# Binding a bacterial dihydrofolate reductase: a worked interface

## The starting pose

The target is a bacterial dihydrofolate reductase, the enzyme that reduces dihydrofolate to tetrahydrofolate. The binder is a 69-residue helical miniprotein. Everything below, structures and verdicts alike, is computed: a prediction model's view of the interface settles each answer, and no assay has been run.

Target sequence: MKNILVAYDKNLAIGNGTDLPWGRDLPSDLTRVKELTLGNTIIMGRKTFESIGRALPGRQNIVVSRTLEPQAGLEVARSLDDAYQLAQHDEVFIFGGAQLYEQSIDSVERIYATEVDAEFQDMTTYFPRLDSKKWQAVSRERRKADERNEYAHDFVVYEYTKD

Starting design: SFIERALDRFGVRDPEARAHVRREYERRIDGLLRFALAMGFSEDDARRYAVETAELNFANPDFFRLVLQ

Predicted structure:
Amino acid sequence: MKNILVAYDKNLAIGNGTDLPWGRDLPSDLTRVKELTLGNTIIMGRKTFESIGRALPGRQNIVVSRTLEPQAGLEVARSLDDAYQLAQHDEVFIFGGAQLYEQSIDSVERIYATEVDAEFQDMTTYFPRLDSKKWQAVSRERRKADERNEYAHDFVVYEYTKD
Amino acid sequence: SFIERALDRFGVRDPEARAHVRREYERRIDGLLRFALAMGFSEDDARRYAVETAELNFANPDFFRLVLQ
């Protein structure tokens, strides 16, 4: 199954060019990301990979880049379609960034979103606005801000609706 | 230390601004460490990752400028 995994604020902002692709200081989001991706495949753009700086252990890491050379712990695909063909696991997660979300939105069946109850300043990259005729929220779980999680947020699962 | 050299390189002279950047550097290391441990890095790899990545971040002028804001 092809999935998107994404965190965004109230304005659909996902980054400012320097931060990791999912929320800052939200341990509950990091736990969810691990639970979804461990033992599965993640696909990311080159800029997202360079922001993380390293392949994530315990999962198949595929980077979409026309020029990056393969290296230890990492597979490189020249297109999103080639990345899908390289995937070795049943669950595949589009891990970011903005260009891959845009390219994949019409091919994924599910979106795992963390909707952060905040409006971050100076953001430069955004998640596409979902067409409500095509995408239905099938699960929504509210998480309050607490001592360890600075922002209230929802864990949401969207499924693609044919027709 | 790395962070003192970075502060000097970017011309940060105000004591309060220097203290702010030092706190943000430590916060960045801590956050990267938590991220790496959560993602399944070994403790030793997570510590190396956190320091190395924070150094790359704070050596980058665009990142440094955002911290100063």
């Amino acid at each position: 199954m092809k999935n998107i995994l994404v965190a965004y604020d109230k304005n659909l902002a996902i980054g400012n060019g320097t931060d990791l692709p999912w929320g800052r200081d939200l341990p509950s989001d990091l736990t969810r990301v691990k639970e979804l991706t461990l033992g599965n495949t993640i696909i990311m753009g080159r800029k997202t990979f360079e922001s993380i700086g390293r392949a994530l252990p315990g999962r198949q890491n595929i980077v979409v880049s026309r020029t990056l050379e393969p290296q230890a712990g990492l597979e490189v695909a020249r297109s999103l379609d080639d990345a899908y063909q390289l995937a070795q696991h049943d669950e595949v997660f589009i891990f970011g960034g903005a260009q891959l979300y845009e390219q994949s939105i019409d091919s994924v069946e599910r979106i795992y979103a963390t909707e952060v109850d905040a409006e971050f300043q100076d953001m430069t990259t955004y998640f596409p606005r979902l067409d409500s005729k095509k995408w239905q929220a099938v699960s929504r779980e509210r998480r309050k801000a607490d001592e360890r999680n600075e922002y209230a947020h929802d864990f949401v699962v969207y499924e693609y609706t044919k027709d | 230390s790395f962070i003192e050299r970075a502060l000097d390189r970017f011309g940060v002279r105000d004591p309060e601004a220097r203290a702010h950047v030092r706190r943000e550097y430590e916060r960045r290391i801590d956050g990267l460490l938590r991220f790496a441990l959560a993602m399944g890095f070994s403790e030793d790899d997570a510590r190396r990752y956190a320091v190395e990545t924070a150094e790359l971040n704070f050596a980058n002028p665009d990142f440094f400028r955002l911290v100063l804001q």

In the starting model, the binder's helix 2 lies over a greasy patch on the target. Binder Phe35 covers target Trp22, Leu30, Ile52 and Leu56, while binder Met39 reaches Leu30, Val33, Lys34 and Leu56. In the loop that follows, Phe41 sits on target Arg54, Leu56 and Pro57. Helix 3 brings Tyr49 to Ile52 and Arg54, and Glu52 into a salt bridge with Arg54. Helix 4 rests Phe63 and Leu66 on Thr18.

Each round changes the best design so far, called the baseline. A better-ranked variant replaces it; otherwise the baseline stands.

## Helix 3 and the Phe41 loop

Round 1. On helix 2, binder Arg34 only grazes target Leu30. On helix 3, Tyr49 hydrogen-bonds to the backbone of target Ile52 and packs against Ile52 and Arg54. Is R34H + Y49W deleterious to binding of the target?

Prediction: Yes, strongly so; the baseline stands. The model no longer settles on a binding arrangement, so there are no new contacts to read. Losing tyrosine's hydroxyl, and with it the bond to Ile52, may contribute, but the two changes are not separated.

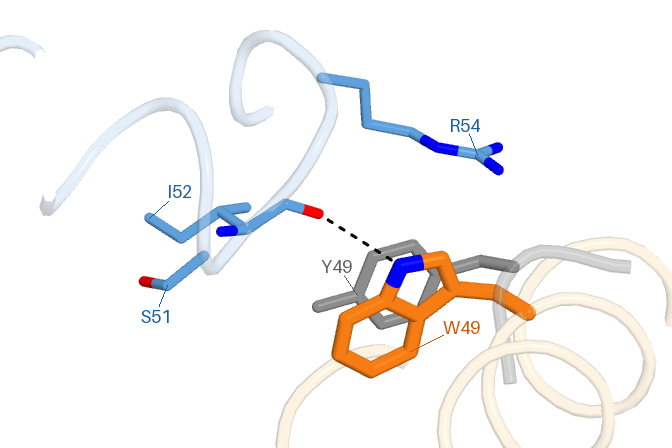
Close-up of Y49W, with the old side chain in gray, the new one in orange, and target Ser51, Ile52 and Arg54 in blue. Here and below, any dashes link polar atoms that lie close in one sampled model; the discussion ignores those that don't recur across predictions.

Round 2. Tyr49 is again in play, with the same contacts. Asp45, also on helix 3, lightly meets target Arg54, and Gln69, at the chain's end, has no lasting contact. Where does the D45V + Y49E + Q69Y variant land relative to the baseline?

Prediction: Far below it, so the baseline is unchanged. Again no dependable pose emerges. Glutamate lacks both the ring and the hydroxyl of tyrosine, a plausible part of the loss, though three changes share the blame.

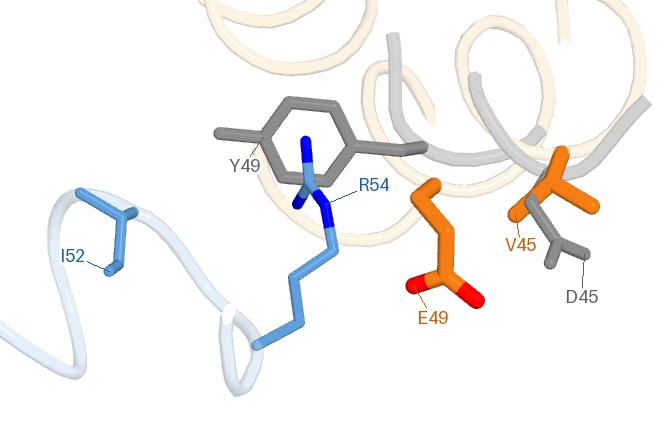
Close-up of Y49E and D45V beside target Ile52 and Arg54.

Round 3. Arg34 still skims target Leu30, Phe41 covers Arg54, Leu56 and Pro57, and Phe63 on helix 4 packs against Thr18. Rate R34D + F41E + F63S: helps, hurts, or neutral?

Prediction: Hurts, and the baseline stays. Glu41 does form a salt bridge with target Arg54, and binder Arg28 picks up Leu20. But Asp34 and Ser63 make only slight contacts, and Met39 loses Leu30, Leu56 and its backbone hydrogen bond to Arg59. The new charge pair probably does not repay the lost greasy contact.

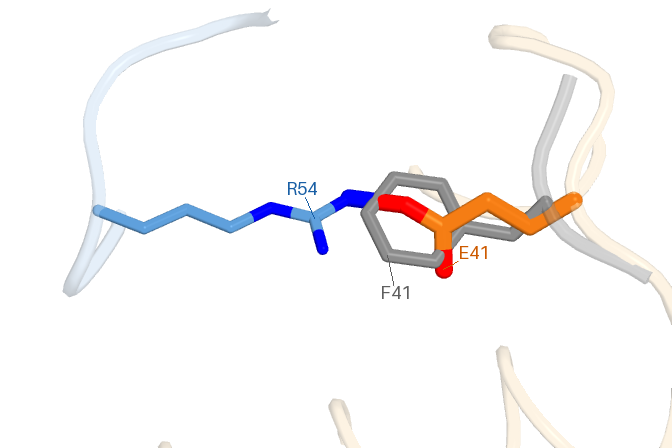
Close-up of F41E beside target Arg54, with the old binder laid onto the new pose.

## The Asp25 edge and neighboring contacts

Round 4. Gly31 on helix 2 and Leu56 on helix 3 both lack a steady target contact. We would like to know, if possible, whether the G31R + L56R variant should be considered a downgrade from the baseline.

Prediction: No, an upgrade, and it becomes the new baseline. Arg31 comes near target Asp25 and Arg56 near Gly53, both only lightly. Contacts this slight do not really explain the gain, nor show which change earns it.

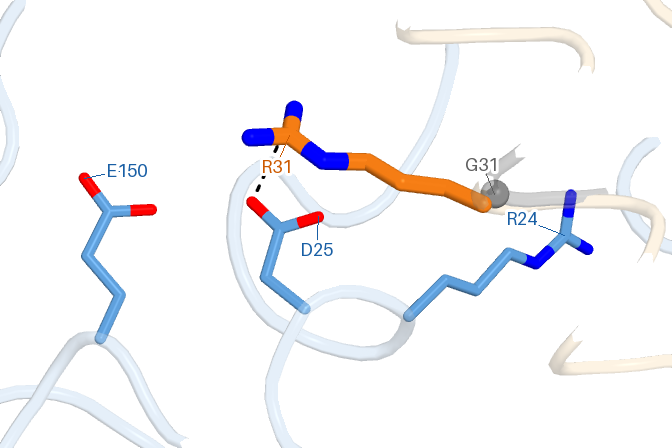
Close-up of G31R beside target Arg24, Asp25 and Glu150.

Round 5. Binder Arg28, on helix 2, forms a salt bridge with target Asp19. Tyr49 keeps its hydrogen bond to the Ile52 backbone and its packing on Ile52 and Arg54. Say we engineer R28Q + Y49Q into the binder. Gain, loss, or no real change in binding?

Prediction: Loss; the baseline holds. Gln28 merely brushes Thr18, and Gln49 keeps Arg54 but not Ile52. Phe35 gains Phe95, without rescuing the design. Glutamine carries no charge, so it cannot replace the salt bridge to Asp19, which may be part of the cost.

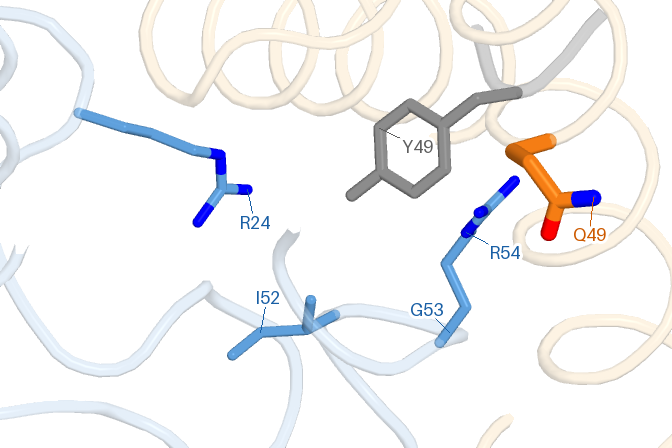
Close-up of Y49Q beside target Arg24, Ile52, Gly53 and Arg54.

Round 6. Arg31 lightly meets target Asp25, Arg34 lightly meets Leu30, and Phe41 packs on Arg54, Leu56 and Pro57. Is R31A + R34L + F41M deleterious to binding of the target?

Prediction: No; it is advantageous, and all three changes carry forward. Met41 keeps Arg54 and Pro57, while Ala31 and Leu34 touch the target only lightly. Elsewhere, Asn57 gains a hydrogen bond to Asp19 and Leu66 reaches Pro21, though Glu52 loses its salt bridge with Arg54. Methionine, being nonpolar, likely suits the Pro57 surface, but the gain belongs to the set.

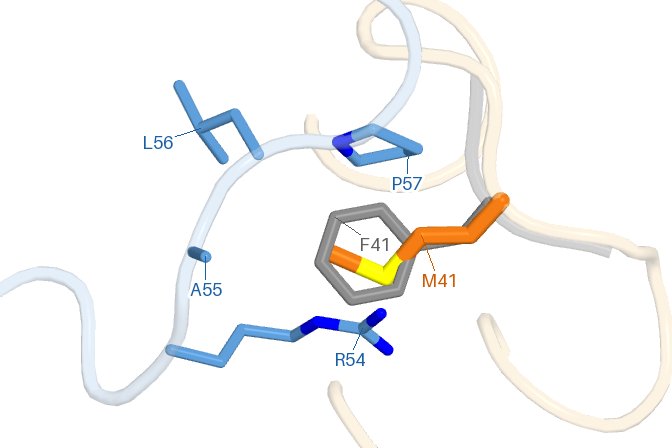
Close-up of F41M beside target Arg54, Ala55, Leu56 and Pro57.

## Phe35 and the polar rim

Round 7. At the center of helix 2, Phe35 packs on target Arg24, Leu30, Ile52 and Leu56. Leu66, on helix 4, touches Pro21 and Asp122. Where does the F35V + L66K variant land relative to the baseline?

Prediction: Far below it, and the baseline remains. The model loses its grip on how the partners fit together. Valine is much smaller than phenylalanine and may leave the greasy patch poorly filled; the part played by Lys66 is not isolated.

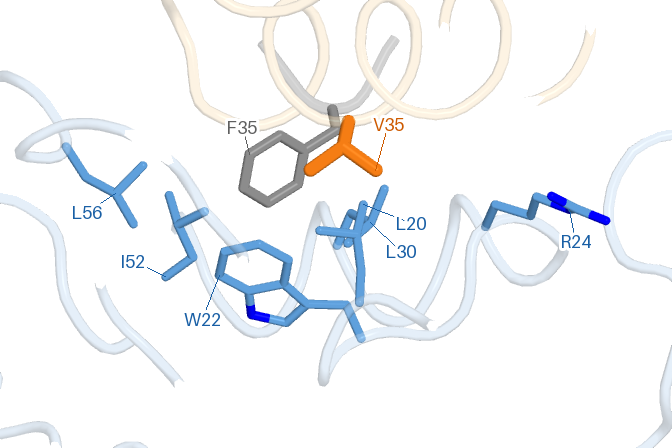
Close-up of F35V beside target Leu20, Trp22, Arg24, Leu30, Ile52 and Leu56.

Round 8. Phe35 has the same neighbors. Tyr49 now hydrogen-bonds to target Arg24 as well as to the Ile52 backbone, and packs on Ile52 and Arg54. Rate F35Y + Y49F: helps, hurts, or neutral?

Prediction: Hurts, badly, and the baseline stands. No reliable complex is modeled. The pair adds a hydroxyl among greasy side chains and removes one that was hydrogen-bonding, so either change could plausibly do harm.

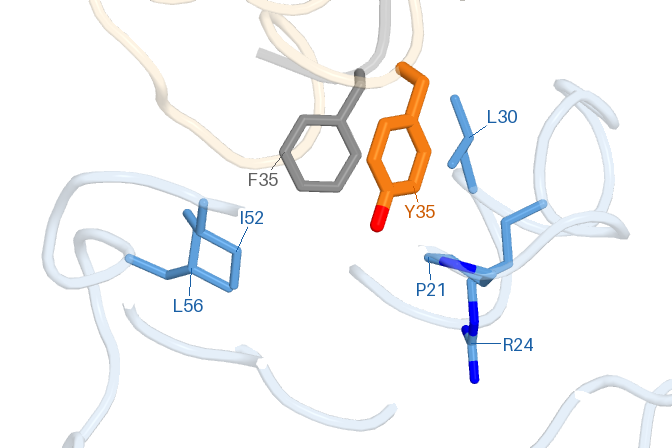
Close-up of F35Y beside target Pro21, Arg24, Leu30, Ile52 and Leu56.

Round 9. Leu34, on helix 2, only skims target Pro27 and Leu30. We would like to know, if possible, whether the L34R variant should be considered a downgrade from the baseline.

Prediction: No, an upgrade, and the new baseline. Arg34 now forms a salt bridge with target Asp25. As the only change, it owns the gain, and the pairing of opposite charges is the likely reason. This restores the starting design's residue, which had merely grazed Leu30 in that earlier setting.

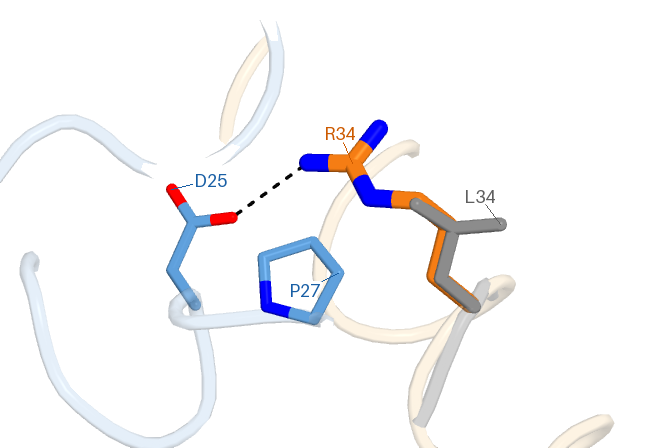
Close-up of L34R beside target Asp25 and Pro27.

Round 10. Ala31 packs on target Asp25. On helix 3, Thr53 lightly touches Asp19, Arg24, Ser51 and Ile52, and Asn57 hydrogen-bonds to Asp19. Say we engineer A31R + T53V + N57H into the binder. Gain, loss, or no real change in binding?

Prediction: Loss; the baseline stays. The pose shifts. Val53 packs on Gly53, His57 hydrogen-bonds to the backbone of Glu50 and Ser51, and Arg56 to that of Gly53. Yet Arg28 gives up its salt bridge with Asp19, and Tyr49 its bond to Arg24. Arg31 now lies near Arg24, a like charge that may count against it.

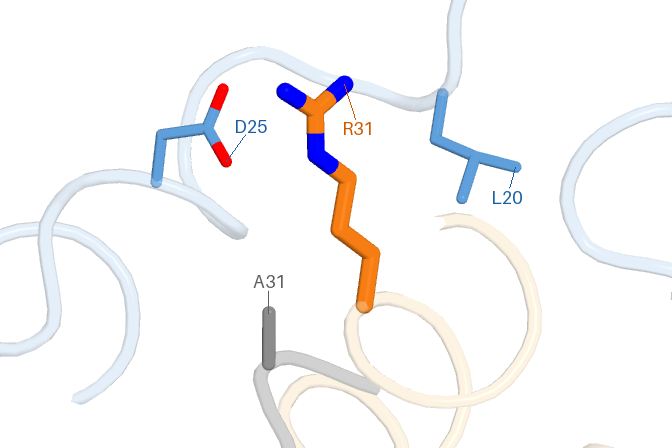
Close-up of A31R beside target Leu20 and Asp25.

## Along helix 2 and out to helix 4

Round 11. Arg28 pairs with target Asp19 and hydrogen-bonds to the backbone of Leu20, Pro21 and Gly23, despite the like charge of nearby Arg24. Met39 packs on Leu30, Val33, Lys34 and Leu56, and its backbone bonds to Arg59. Phe63 covers Asp19, Leu20 and Pro21. Is R28H + M39A + F63L deleterious to binding of the target?

Prediction: Yes, severely, and the baseline is kept. The model finds no trustworthy pose. Alanine is too small to cover what Met39 covers, a likely contributor among three changes.

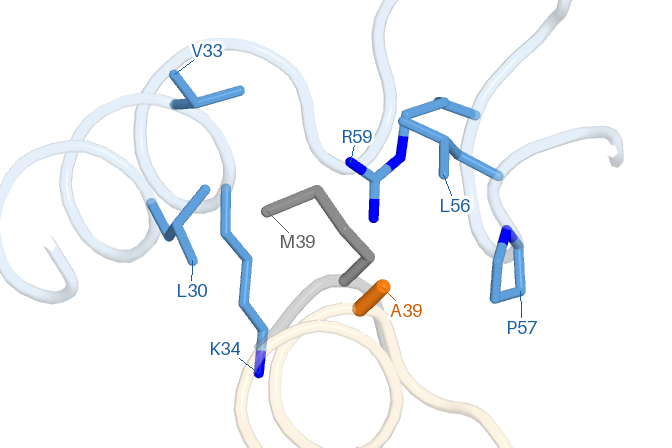
Close-up of M39A beside target Leu30, Val33, Lys34, Leu56, Pro57 and Arg59.

Round 12. Ala36, on helix 2, has no steady target contact. Where does the A36Y variant land relative to the baseline?

Prediction: Roughly on par, so it is not carried forward. Tyr36 hydrogen-bonds to the Ile52 backbone and packs on Ile52 and Arg54. The pose shifts, however: Arg28 loses Asp19 and the Gly23 backbone, while gaining Leu20 and the backbone of Thr18 and Ser51. Gains and losses may simply offset.

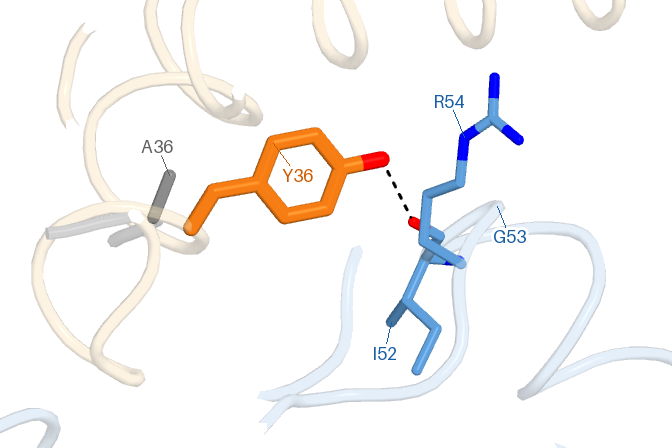
Close-up of A36Y beside target Ile52, Gly53 and Arg54.

Round 13. Arg28 holds Asp19 and the nearby backbone as before, Ala38 on helix 2 lightly touches target Leu30 and Lys34, and Leu66 packs on Pro21. Rate R28T + A38Q + L66W: helps, hurts, or neutral?

Prediction: Hurts, heavily; the baseline stands. Once more the binding arrangement is left unresolved. Threonine is short and uncharged, so it cannot stand in for Arg28 opposite Asp19, though the other two changes may matter as much.

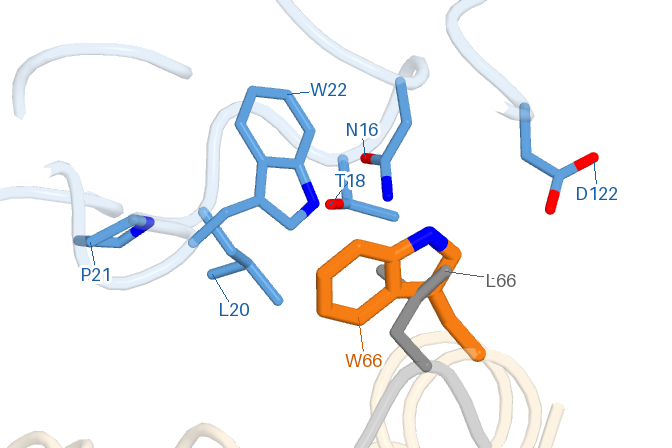
Close-up of L66W beside target Asn16, Thr18, Leu20, Pro21, Trp22 and Asp122.

Round 14. Ala36 has no steady contact, Thr53 makes only light ones with Asp19, Arg24, Ser51 and Ile52, and Asn57 hydrogen-bonds to Asp19. We would like to know, if possible, whether the A36Y + T53V + N57H variant should be considered a downgrade from the baseline.

Prediction: No, an upgrade, and the new baseline. Tyr36 bonds to the Ile52 backbone and packs on Ile52, Val53 packs on Gly53, and His57 bonds to the Glu50 backbone and packs on Ser51. In the shifted pose Arg28 trades Asp19 for Leu20 and the Thr18 backbone, and Leu32 joins it on Leu20. Since A36Y alone is level, the changes probably work together; none can be credited singly.

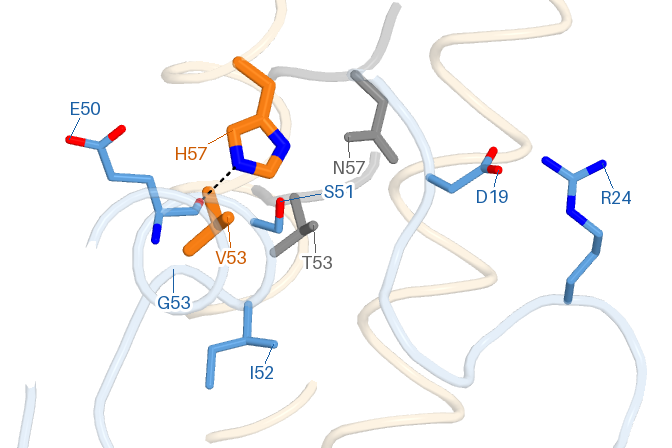
Close-up of T53V and N57H beside target Asp19, Arg24, Glu50, Ser51, Ile52 and Gly53.

## The middle of helix 2

Round 15. Ala31 grazes target Leu20, and Phe35 packs on Leu30, Ile52, Leu56 and Phe95. Say we engineer A31S + F35D into the binder. Gain, loss, or no real change in binding?

Prediction: Loss, and a large one; the baseline holds. Asp35 hydrogen-bonds to Trp22 and touches Leu30, but Ile52, Leu56 and Phe95 are given up. Ser31 has no steady contact, and Arg28 and Leu32 both lose Leu20. A charged side chain is probably a poor match for this greasy patch.

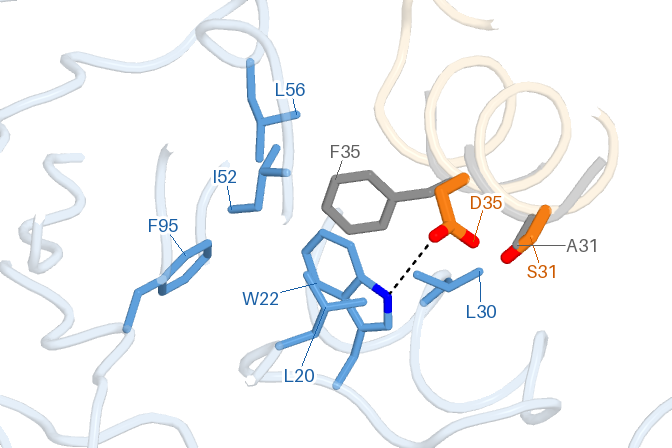
Close-up of F35D and A31S beside target Leu20, Trp22, Leu30, Ile52, Leu56 and Phe95.

Round 16. Phe35 has the same four neighbors, and Arg56 on helix 3 hydrogen-bonds to the Gly53 backbone. Is F35L + R56L deleterious to binding of the target?

Prediction: No, it is about neutral, and the baseline is retained. Leu35 keeps only Ile52, and Leu56 has no steady contact. The thinner contacts do not explain why so little is lost, although leucine at least stays greasy at position 35.

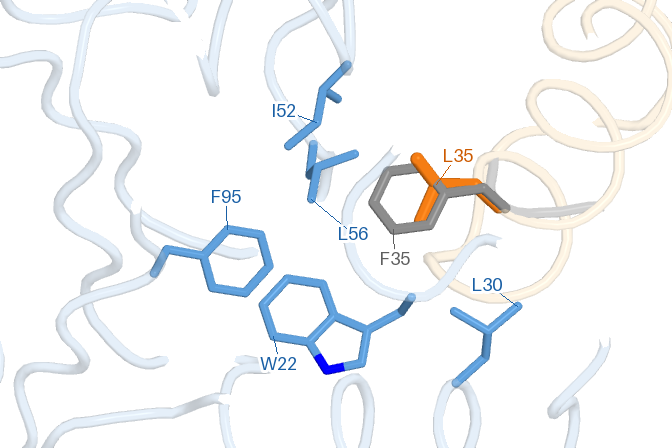
Close-up of F35L beside target Trp22, Leu30, Ile52, Leu56 and Phe95.

Round 17. Tyr36 hydrogen-bonds to the Ile52 backbone and packs on Ile52. Where does the Y36V variant land relative to the baseline?

Prediction: Far below it, so the baseline stands. Val36 has no steady contact with the target. This is a lone change, so the loss is its own; valine has neither the ring nor the hydroxyl that tyrosine uses here.

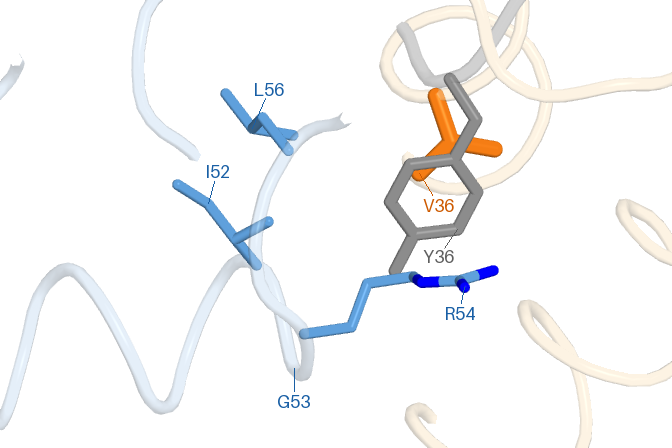
Close-up of Y36V beside target Ile52, Gly53, Arg54 and Leu56.

## The best design

The variant from round 14 remains the overall best, predicted to be far better than the starting design. It differs from the start by G31A, A36Y, F41M, T53V, L56R and N57H.

Final design: SFIERALDRFGVRDPEARAHVRREYERRIDALLRFYLAMGMSEDDARRYAVEVAERHFANPDFFRLVLQ

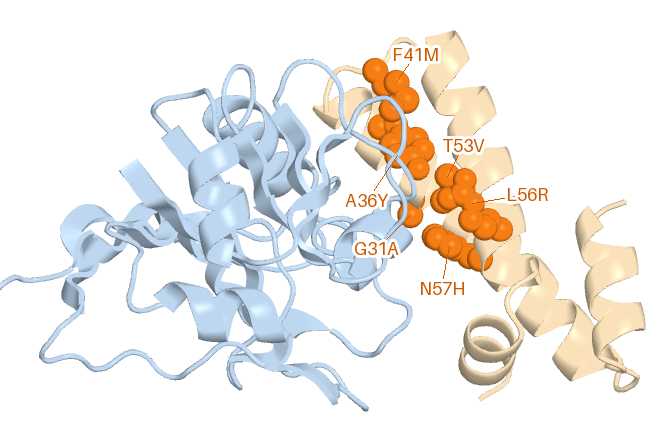
The whole final complex, with the target in pale blue, the binder in pale orange, and the side chains that differ from the start as orange spheres.

## What this target wants from a binder

The predictions favor a greasy center on helix 2. Position 35 faces target Leu30, Ile52, Leu56 and Phe95 and calls for a large nonpolar side chain: phenylalanine serves, and leucine is tolerated in company with another change. Valine, tyrosine and aspartate all appear in losing sets. Met39 extends this surface toward Val33 and Lys34, and shrinking it to alanine belongs to another heavy loss.

Around that center, specific polar contacts matter. Position 34 favors arginine, paired with target Asp25. Tyrosine at 36 bonds to the Ile52 backbone; it adds little alone in an earlier baseline, yet losing it from the best design is costly. Tyr49 is best left alone, since every replacement tried sits in a losing set. The same holds for Arg28, although its partners change as the pose shifts.

At the edges, position 41 accepts methionine against Pro57, whereas glutamate there comes with a loss. Val53 and His57 succeed alongside Tyr36 but not alongside Arg31, so their separate worth stays open. On helix 4, nonpolar Phe63 and Leu66 are the safer choices, with the caution that their replacements were never tried alone. Above all, the predictions advise against putting charge into the greasy center, or trading its contacts for a single new salt bridge.